# Fitting a nanobody to the helices of Avd

A tyrosine stands out from one helix of Avd, a protein of bacterial diversity-generating retroelements, and our starting nanobody lays its CDR2 loop around it. Nearby lie exposed leucines, a methionine and an isoleucine, bordered by acidic side chains that face the nanobody's CDR3.

The Avd sequence: MAASTTQAVPKLYDVILWLMGRVEKFPRSQKFTLGDRIVNISLDILDLLIEATYTRDRLALLRKANVQLEKLRYLIRICHDLKLLSAKQYAYVSNEINEAGKLLGGWIRSQSSSS

The starting nanobody: QVQLVESGGGLVQAGGSLRLSCAASGYTSSILLMGWYRQAPGKERELVAGILRIGDYKYYADSVKGRFTISRDNAKNTVYLQMNSLKPEDTAVYYCAAYLKGTKYTRYWGQGTQVTVSS

Computed backbone of the complex, before any changes:
Amino acid sequence: MAASTTQAVPKLYDVILWLMGRVEKFPRSQKFTLGDRIVNISLDILDLLIEATYTRDRLALLRKANVQLEKLRYLIRICHDLKLLSAKQYAYVSNEINEAGKLLGGWIRSQSSSS
Amino acid sequence: QVQLVESGGGLVQAGGSLRLSCAASGYTSSILLMGWYRQAPGKERELVAGILRIGDYKYYADSVKGRFTISRDNAKNTVYLQMNSLKPEDTAVYYCAAYLKGTKYTRYWGQGTQVTVSS
């Protein structure tokens, strides 16, 4: 089986794994609420993008992943507001999510024009 | 409903190498990704490396990049962590983790294997 490679997957993989590591350090009051939500949305994004890699008609999967990525962005903003991330950590993850969003957007555009 | 068994830990001199193994059994077809965490005495558990079950996507914490290599053998449902150029600060209990897709994502842990790096 030949898998199609896109730069969105490795970029999001790195960001998501970094976030999962960061969530391990959340206080218990937020770890099993906000933290769990972040982990589940993150794994949903990864699962959608892996499936999209092996699916010819992938546009719906990519658009769903894009919505989930936007939800993740807001959850990260909440983490910052609750001081669960330092200024440096927030700047880092926000930039990486923005870059991942650009890659995902490019992938979506390539599938929309090729239909 | 996955069991994870780590092996390969031990005592090693600084600069030395160890190879950790994590064998998964049970409903392994649902595994999305596997990873290695470590916990030093008095410190919080930290993610060290991760690998997807499908594809060639790997993650490393900054503290181990260039020294540690994660790999997998899907036929054996086993993940390996090759640890080179070991430092005393790498001393920790190393835990294998697996994330399985179900009605929600569930994380399973192994029992851990001790790695001790003497100076």

All structures and binding effects here are computed, not measured. Residues are numbered sequentially along each chain, without an antibody scheme. Each step makes a pair of substitutions in the parent, the best design so far, so explanations that single out one of them are inferences.

## CDR3 and its partners in CDR2

Step 1 combines I51R in CDR2 with Y105I in CDR3, and yields a far looser predicted binder of Avd. In the parent, I51 hydrogen-bonds through its backbone to that prominent tyrosine, Avd's Y13. The binder's Y105 lies against target L43 and D44 and hydrogen-bonds to the backbone of L43. The variant cannot be placed reliably on the target. Isoleucine lacks tyrosine's ring and hydroxyl, which may be the trouble, though the new arginine could also disturb CDR2.

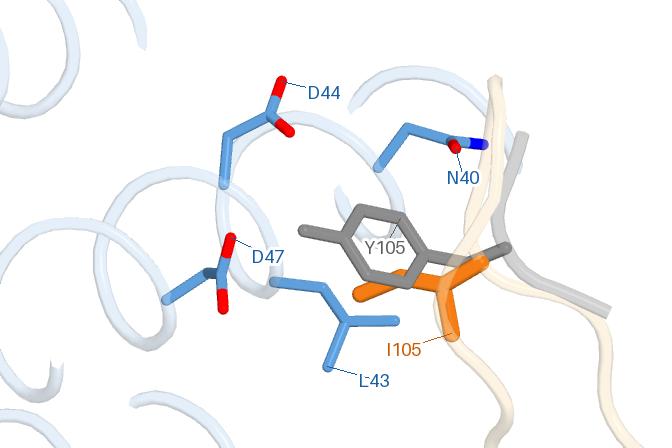
Y105I near target N40, L43, D44 and D47, with the variant overlaid on the parent's pose, the old side chain gray, the new one orange and target residues blue. Here and below, any dashes link polar atoms that lie close in one sampled model; only those that persist from model to model count as bonds in the text.

Step 2 makes Y99V and Y105G, both in CDR3, and the modelled grip on Avd loosens sharply. The parent's Y99 rests on target M20 and L43, so both tyrosines lean on the same leucine. Valine has a shorter reach and glycine has no side chain. No convincing complex emerges, plausibly because this hydrophobic patch loses its cover.

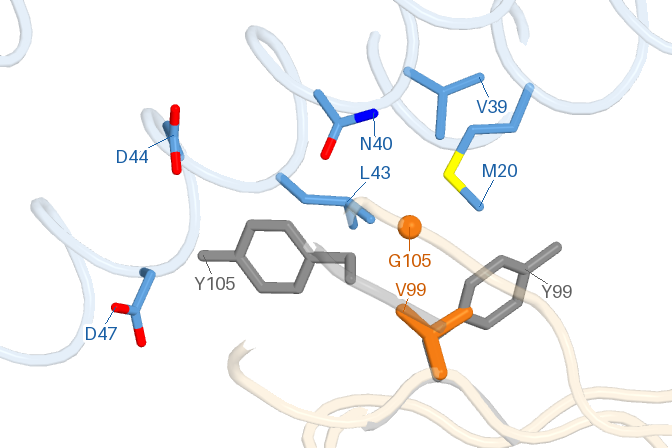
Y99V and Y105G overlaid on the parent's pose, near target M20, V39, L43 and D44.

Step 3 tries Y105L with R107Y, and predicted binding trails the parent's by a wide margin. The binder's R107, also in CDR3, forms a salt bridge with target E24 that a neutral tyrosine cannot reproduce. Leucine keeps position 105 hydrophobic but offers no side-chain hydrogen bond. Either loss could explain why the variant finds no dependable binding position.

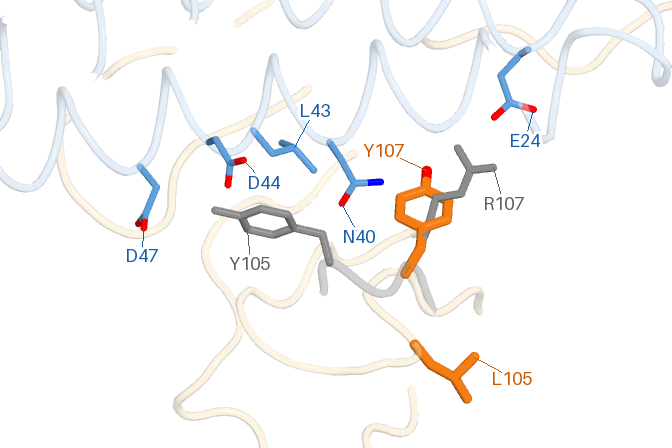
Y105L and R107Y overlaid on the parent's pose, with target E24, L43 and D44.

Step 4 pairs Y59A in CDR2 with Y99F, and of the two designs, the better predicted binder is the parent. Its Y59 spans target Y13, L17 and W18, whereas alanine falls short of W18. The new F99 keeps target M20 but leaves L43. The binder's unchanged Y105 also loses its hold on target L43 and D44. A new salt bridge from binder R107 to target D36 apparently cannot offset the thinner packing.

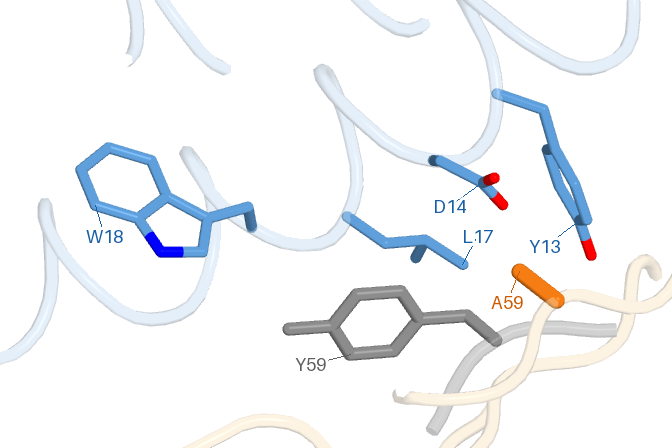
Y59A beside target Y13, D14, L17 and W18.

In step 5, should Y99F and Y105P be made, recognition of Avd is expected to deteriorate severely. The parent's tyrosines cover target M20, L43 and D44, but this variant's placement is too uncertain to assign contacts. Since Y99F still allowed a defined complex in step 4, suspicion falls on the proline, which removes an aromatic ring and constrains the loop's backbone.

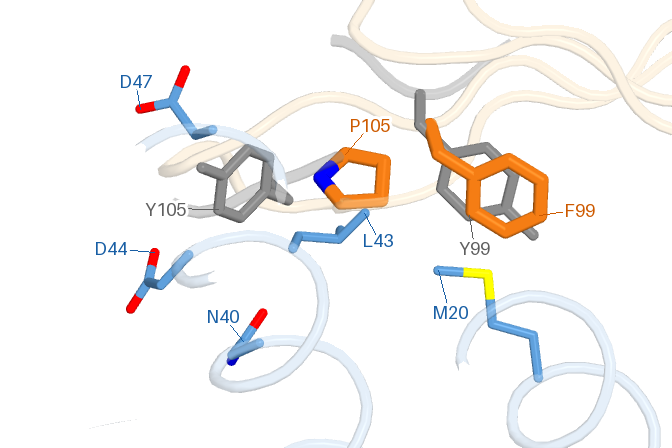
Y99F and Y105P with target M20, N40, L43, D44 and D47.

Step 6 introduces L52W in CDR2 and K101N in CDR3, and in simulations the variant binds much less favorably than the parent. The binder's L52 nestles among target Y13, L46 and I50, where tryptophan may be too bulky. Its K101 pairs with target D47, a salt bridge that uncharged asparagine cannot make. No clear binding arrangement survives.

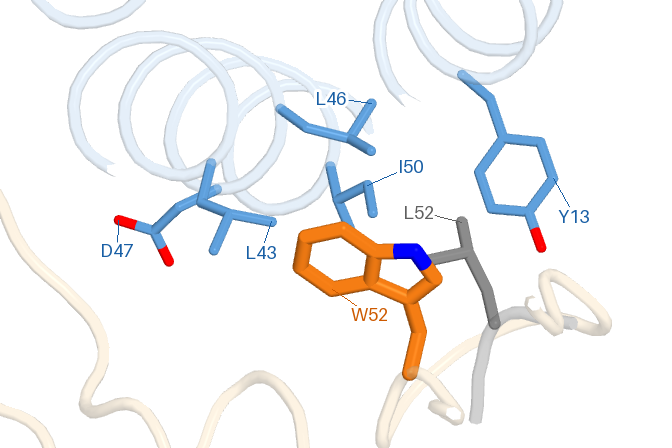
L52W among target Y13, L43, L46, D47 and I50.

Step 7 applies K58P in CDR2 along with R107Y, yielding a much looser predicted binder. The parent's K58 only grazes target Y13 and D14, so little direct contact is at stake, but proline could distort the backbone between the binder's Y57 and Y59. Position 107 again loses the charge that pairs with target E24. With no trustworthy complex to inspect, the two effects cannot be separated.

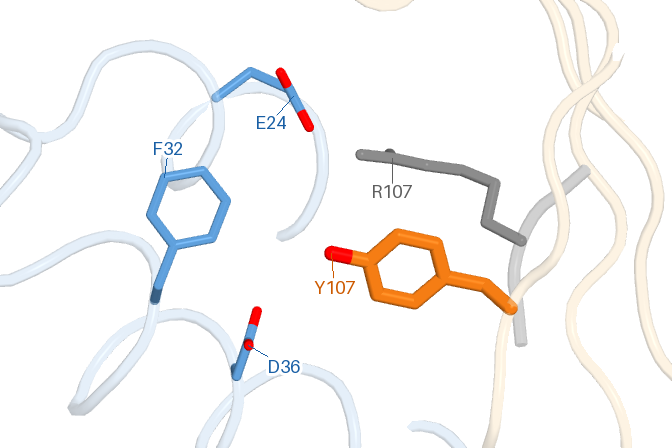
R107Y with target E24, F32 and D36.

## The Avd helix from N40 to Y54

Step 8 makes L32E in CDR1 and K58I in CDR2, and the computed grip loosens. The parent's L32 sits against target L43. Glutamate replaces that hydrophobic contact with a negative charge close to target D47, so repulsion is a likely cost. The binder's I58 merely brushes target Y13. The starting design remains the parent.

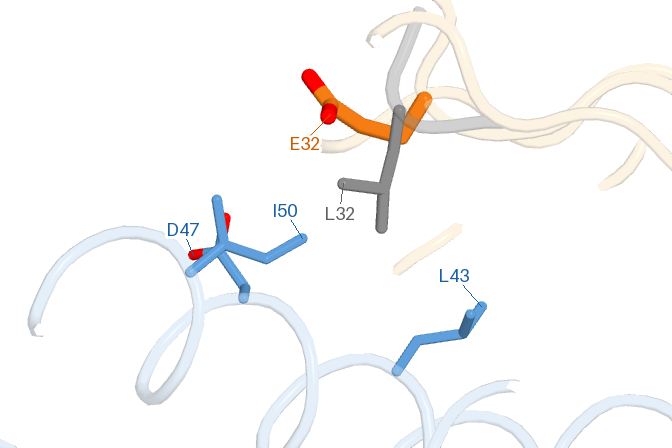
L32E near target L43, D47 and I50.

Step 9 tries I54S in CDR2 with Y105W, and predicted binding surpasses the parent's. Tryptophan spreads across target N40, L43 and D47, hydrogen-bonds to D44 and makes a backbone hydrogen bond with N40. A broad ring with its own hydrogen-bond donor seems well suited to a leucine surrounded by polar residues. Serine, meanwhile, gives up most of isoleucine's contact with target Y54, which makes the tryptophan the likelier source of the gain.

Elsewhere, binder L33 settles against target Y13, and binder K101 switches its salt bridge from target D47 to D44. Both substitutions carry forward into the new parent.

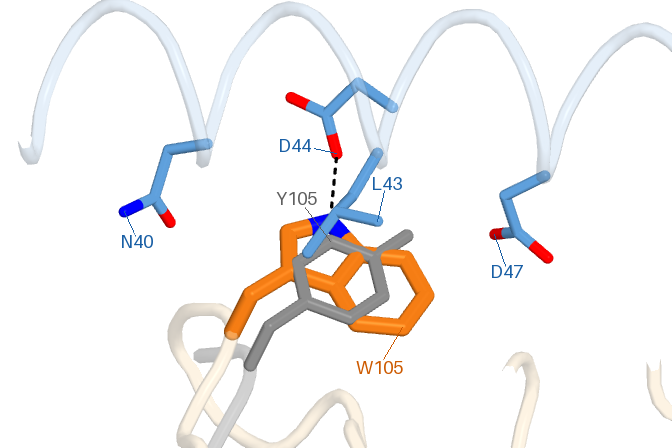
Y105W against target N40, L43, D44 and D47.

## Around Avd's Y13

Step 10 pairs L33I in CDR1 with Y57K in CDR2, and the parent is the better predicted binder of the two. Its L33 reaches target Y13, L17 and M20, while isoleucine, branching closer to the backbone, keeps only Y13. The binder's Y57 covers target V9, P10 and Y13, whereas lysine loses V9 and gains a salt bridge to D14. That bridge and a new contact between binder L32 and target L46 do not appear to repay the lost packing.

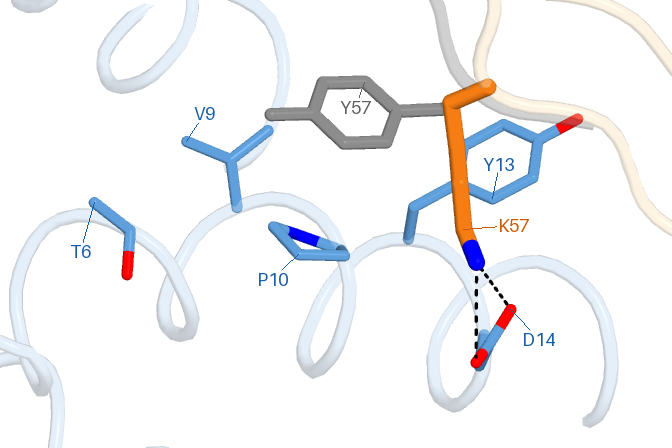
Y57K with target T6, V9, P10, Y13 and D14.

In step 11, should Y57K be combined with R107H, recognition is predicted to deteriorate greatly. The ring over target V9, P10 and Y13 is gone again, and this time no reliable complex forms. Histidine is shorter than arginine and mostly uncharged, making it a poor partner for target E24. The contrast with step 10 suggests that this salt bridge matters.

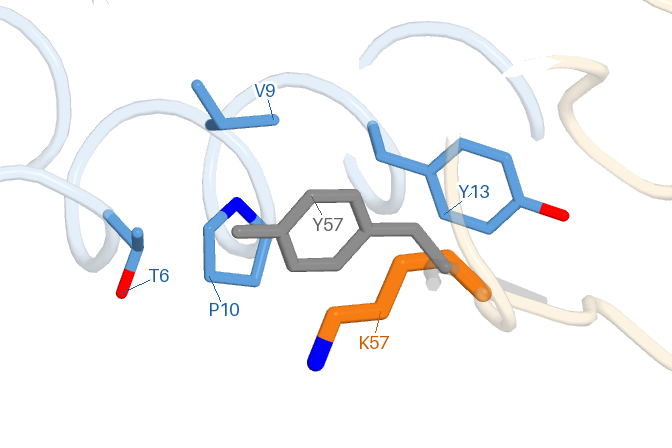
Y57K beside target T6, V9, P10 and Y13.

Step 12 introduces Y59L and K101H, and the simulated variant binds far less favorably than the parent. Leucine replaces the ring lying across target Y13, L17 and W18, and histidine replaces the lysine paired with target D44. The variant's position is unresolved, but weakening both a hydrophobic contact and a charge pair is a reasonable explanation.

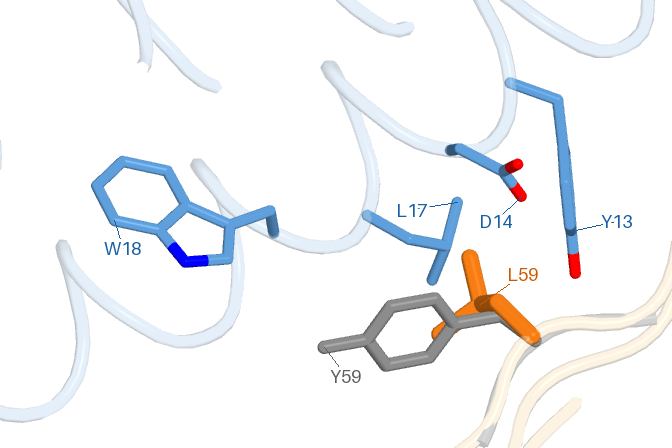
Y59L overlaid on the parent's pose, with target Y13, D14, L17 and W18.

Step 13 applies L32V and I51T, yielding a binder predicted to be about equivalent to the parent. Valine withdraws from target L43 and D47 and only skims I50. Threonine preserves the hydrogen bond to target Y13, as one might expect of a bond made through the backbone. Binder L52 gains contact with target L46, while binder W105 loses its backbone hydrogen bond with target N40. These modest, uncharged replacements seem tolerated, but neither is kept.

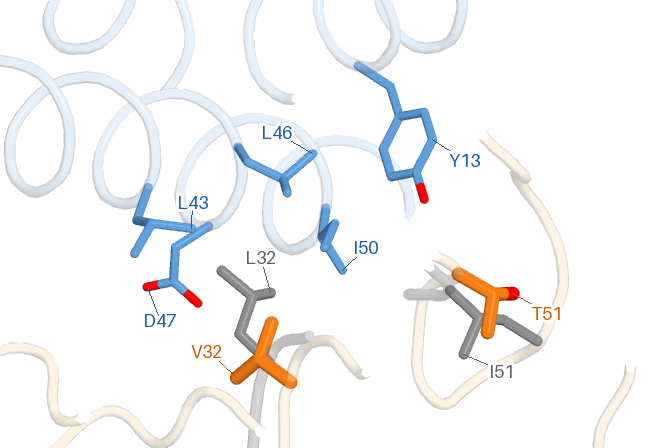
L32V and I51T with target Y13, L43, L46, D47 and I50.

Step 14 makes L52V and Y57V in CDR2, and the modelled grip loosens. V52 still meets target Y13 and I50, as leucine does in the parent. V57 retains target Y13 but loses V9 and P10, and nearby binder Y59 slips off target W18. Although binder L32 picks up target L46, the lost contacts suggest that position 57 benefits from a ring's reach.

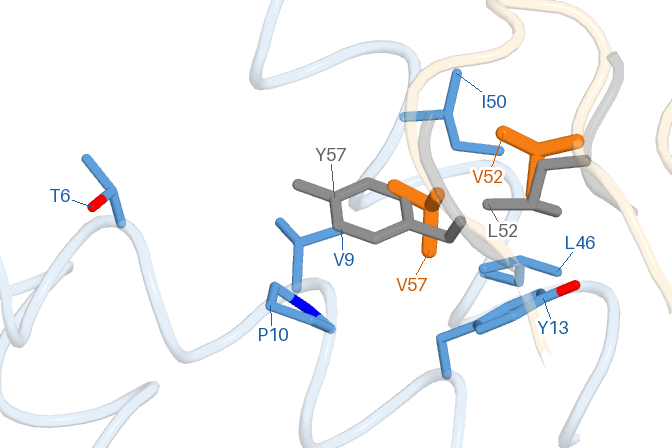
L52V and Y57V with target V9, P10, Y13, L46 and I50.

Step 15 tries G50A with K58T, both in CDR2, and predicted binding exceeds the parent's. Alanine keeps glycine's backbone hydrogen bond to target Y13 and adds a methyl group against target L17, plausibly filling a small gap. Threonine, like lysine before it, hardly engages target Y13 and D14, though an indirect contribution is possible.

Binder K101 returns from target D44 to D47, binder L33 loses target M20, and binder I51 loses its backbone bond to target Y13. This variant becomes the parent.

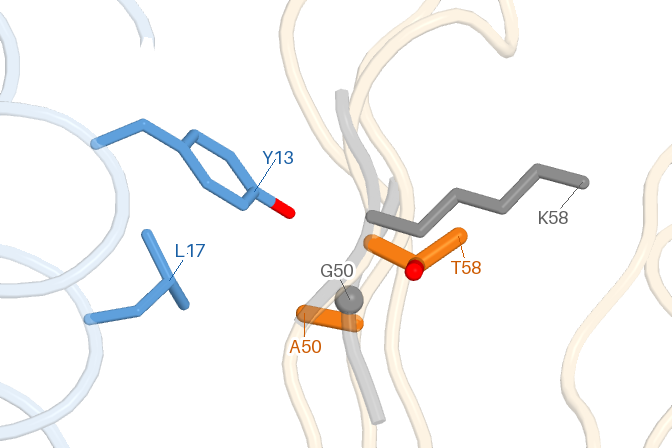
G50A and K58T with target Y13 and L17.

## The CDR2 tip and Avd's Y54

Step 16 pairs S54Q with G55L, and of the two designs, the better predicted binder is the variant. Neither the parent's serine nor its glycine keeps a steady contact with Avd. Glutamine now lies against target I50 and makes a backbone hydrogen bond with target Y54, while leucine rests on that same tyrosine. Binder W105 also adds packing against target D44. The larger side chains seem to extend the interface over exposed hydrophobic surface, and both are kept.

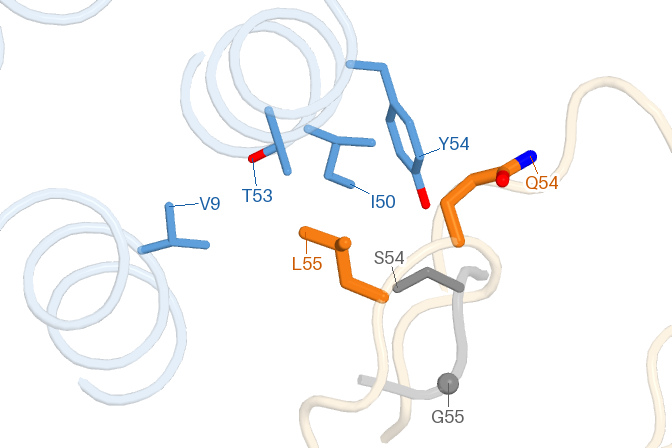
S54Q and G55L near target V9, I50, T53 and Y54, with the previous binder overlaid on the new pose.

## The whole interface

The best design carries G50A, I54Q, G55L, K58T and Y105W relative to the start. It is predicted to bind far better than the starting nanobody, and its interface is modelled with confidence.

Its sequence: QVQLVESGGGLVQAGGSLRLSCAASGYTSSILLMGWYRQAPGKERELVAAILRQLDYTYYADSVKGRFTISRDNAKNTVYLQMNSLKPEDTAVYYCAAYLKGTKWTRYWGQGTQVTVSS

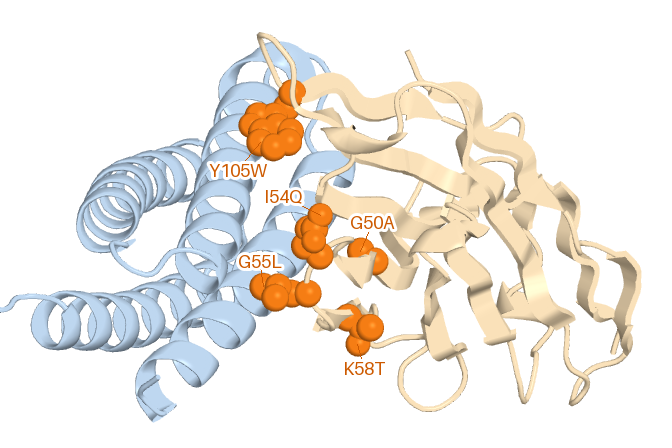
The final complex, with Avd pale blue, the nanobody pale orange and side chains that differ from the start as orange spheres.

What does Avd want from a binder? The predictions favor broad aromatic cover of its helices: binder Y57 and Y59 around target Y13, Y99 over target M20 and L43, and tryptophan at 105, where it can cover target L43 and hydrogen-bond to D44. Hydrophobic side chains fill in around these rings, with leucines at binder positions 33 and 52 and alanine at 50. At the CDR2 tip, the favored pair is Q54 and L55, reaching target I50 and Y54.

Along the acidic border, the predictions favor long, positive side chains, with binder R107 facing target E24 and K101 facing target D44 or D47. Binder positions 32 and 51 appear to accept smaller neutral residues, and 58 accepts threonine.

Because every substitution is tested with a partner, the warnings are inferences too. The predictions argue against acid at binder position 32, tryptophan at 52, proline at 58 or 105, neutral residues at 101 or 107, and non-aromatic replacements for the rings at 57, 59, 99 and 105.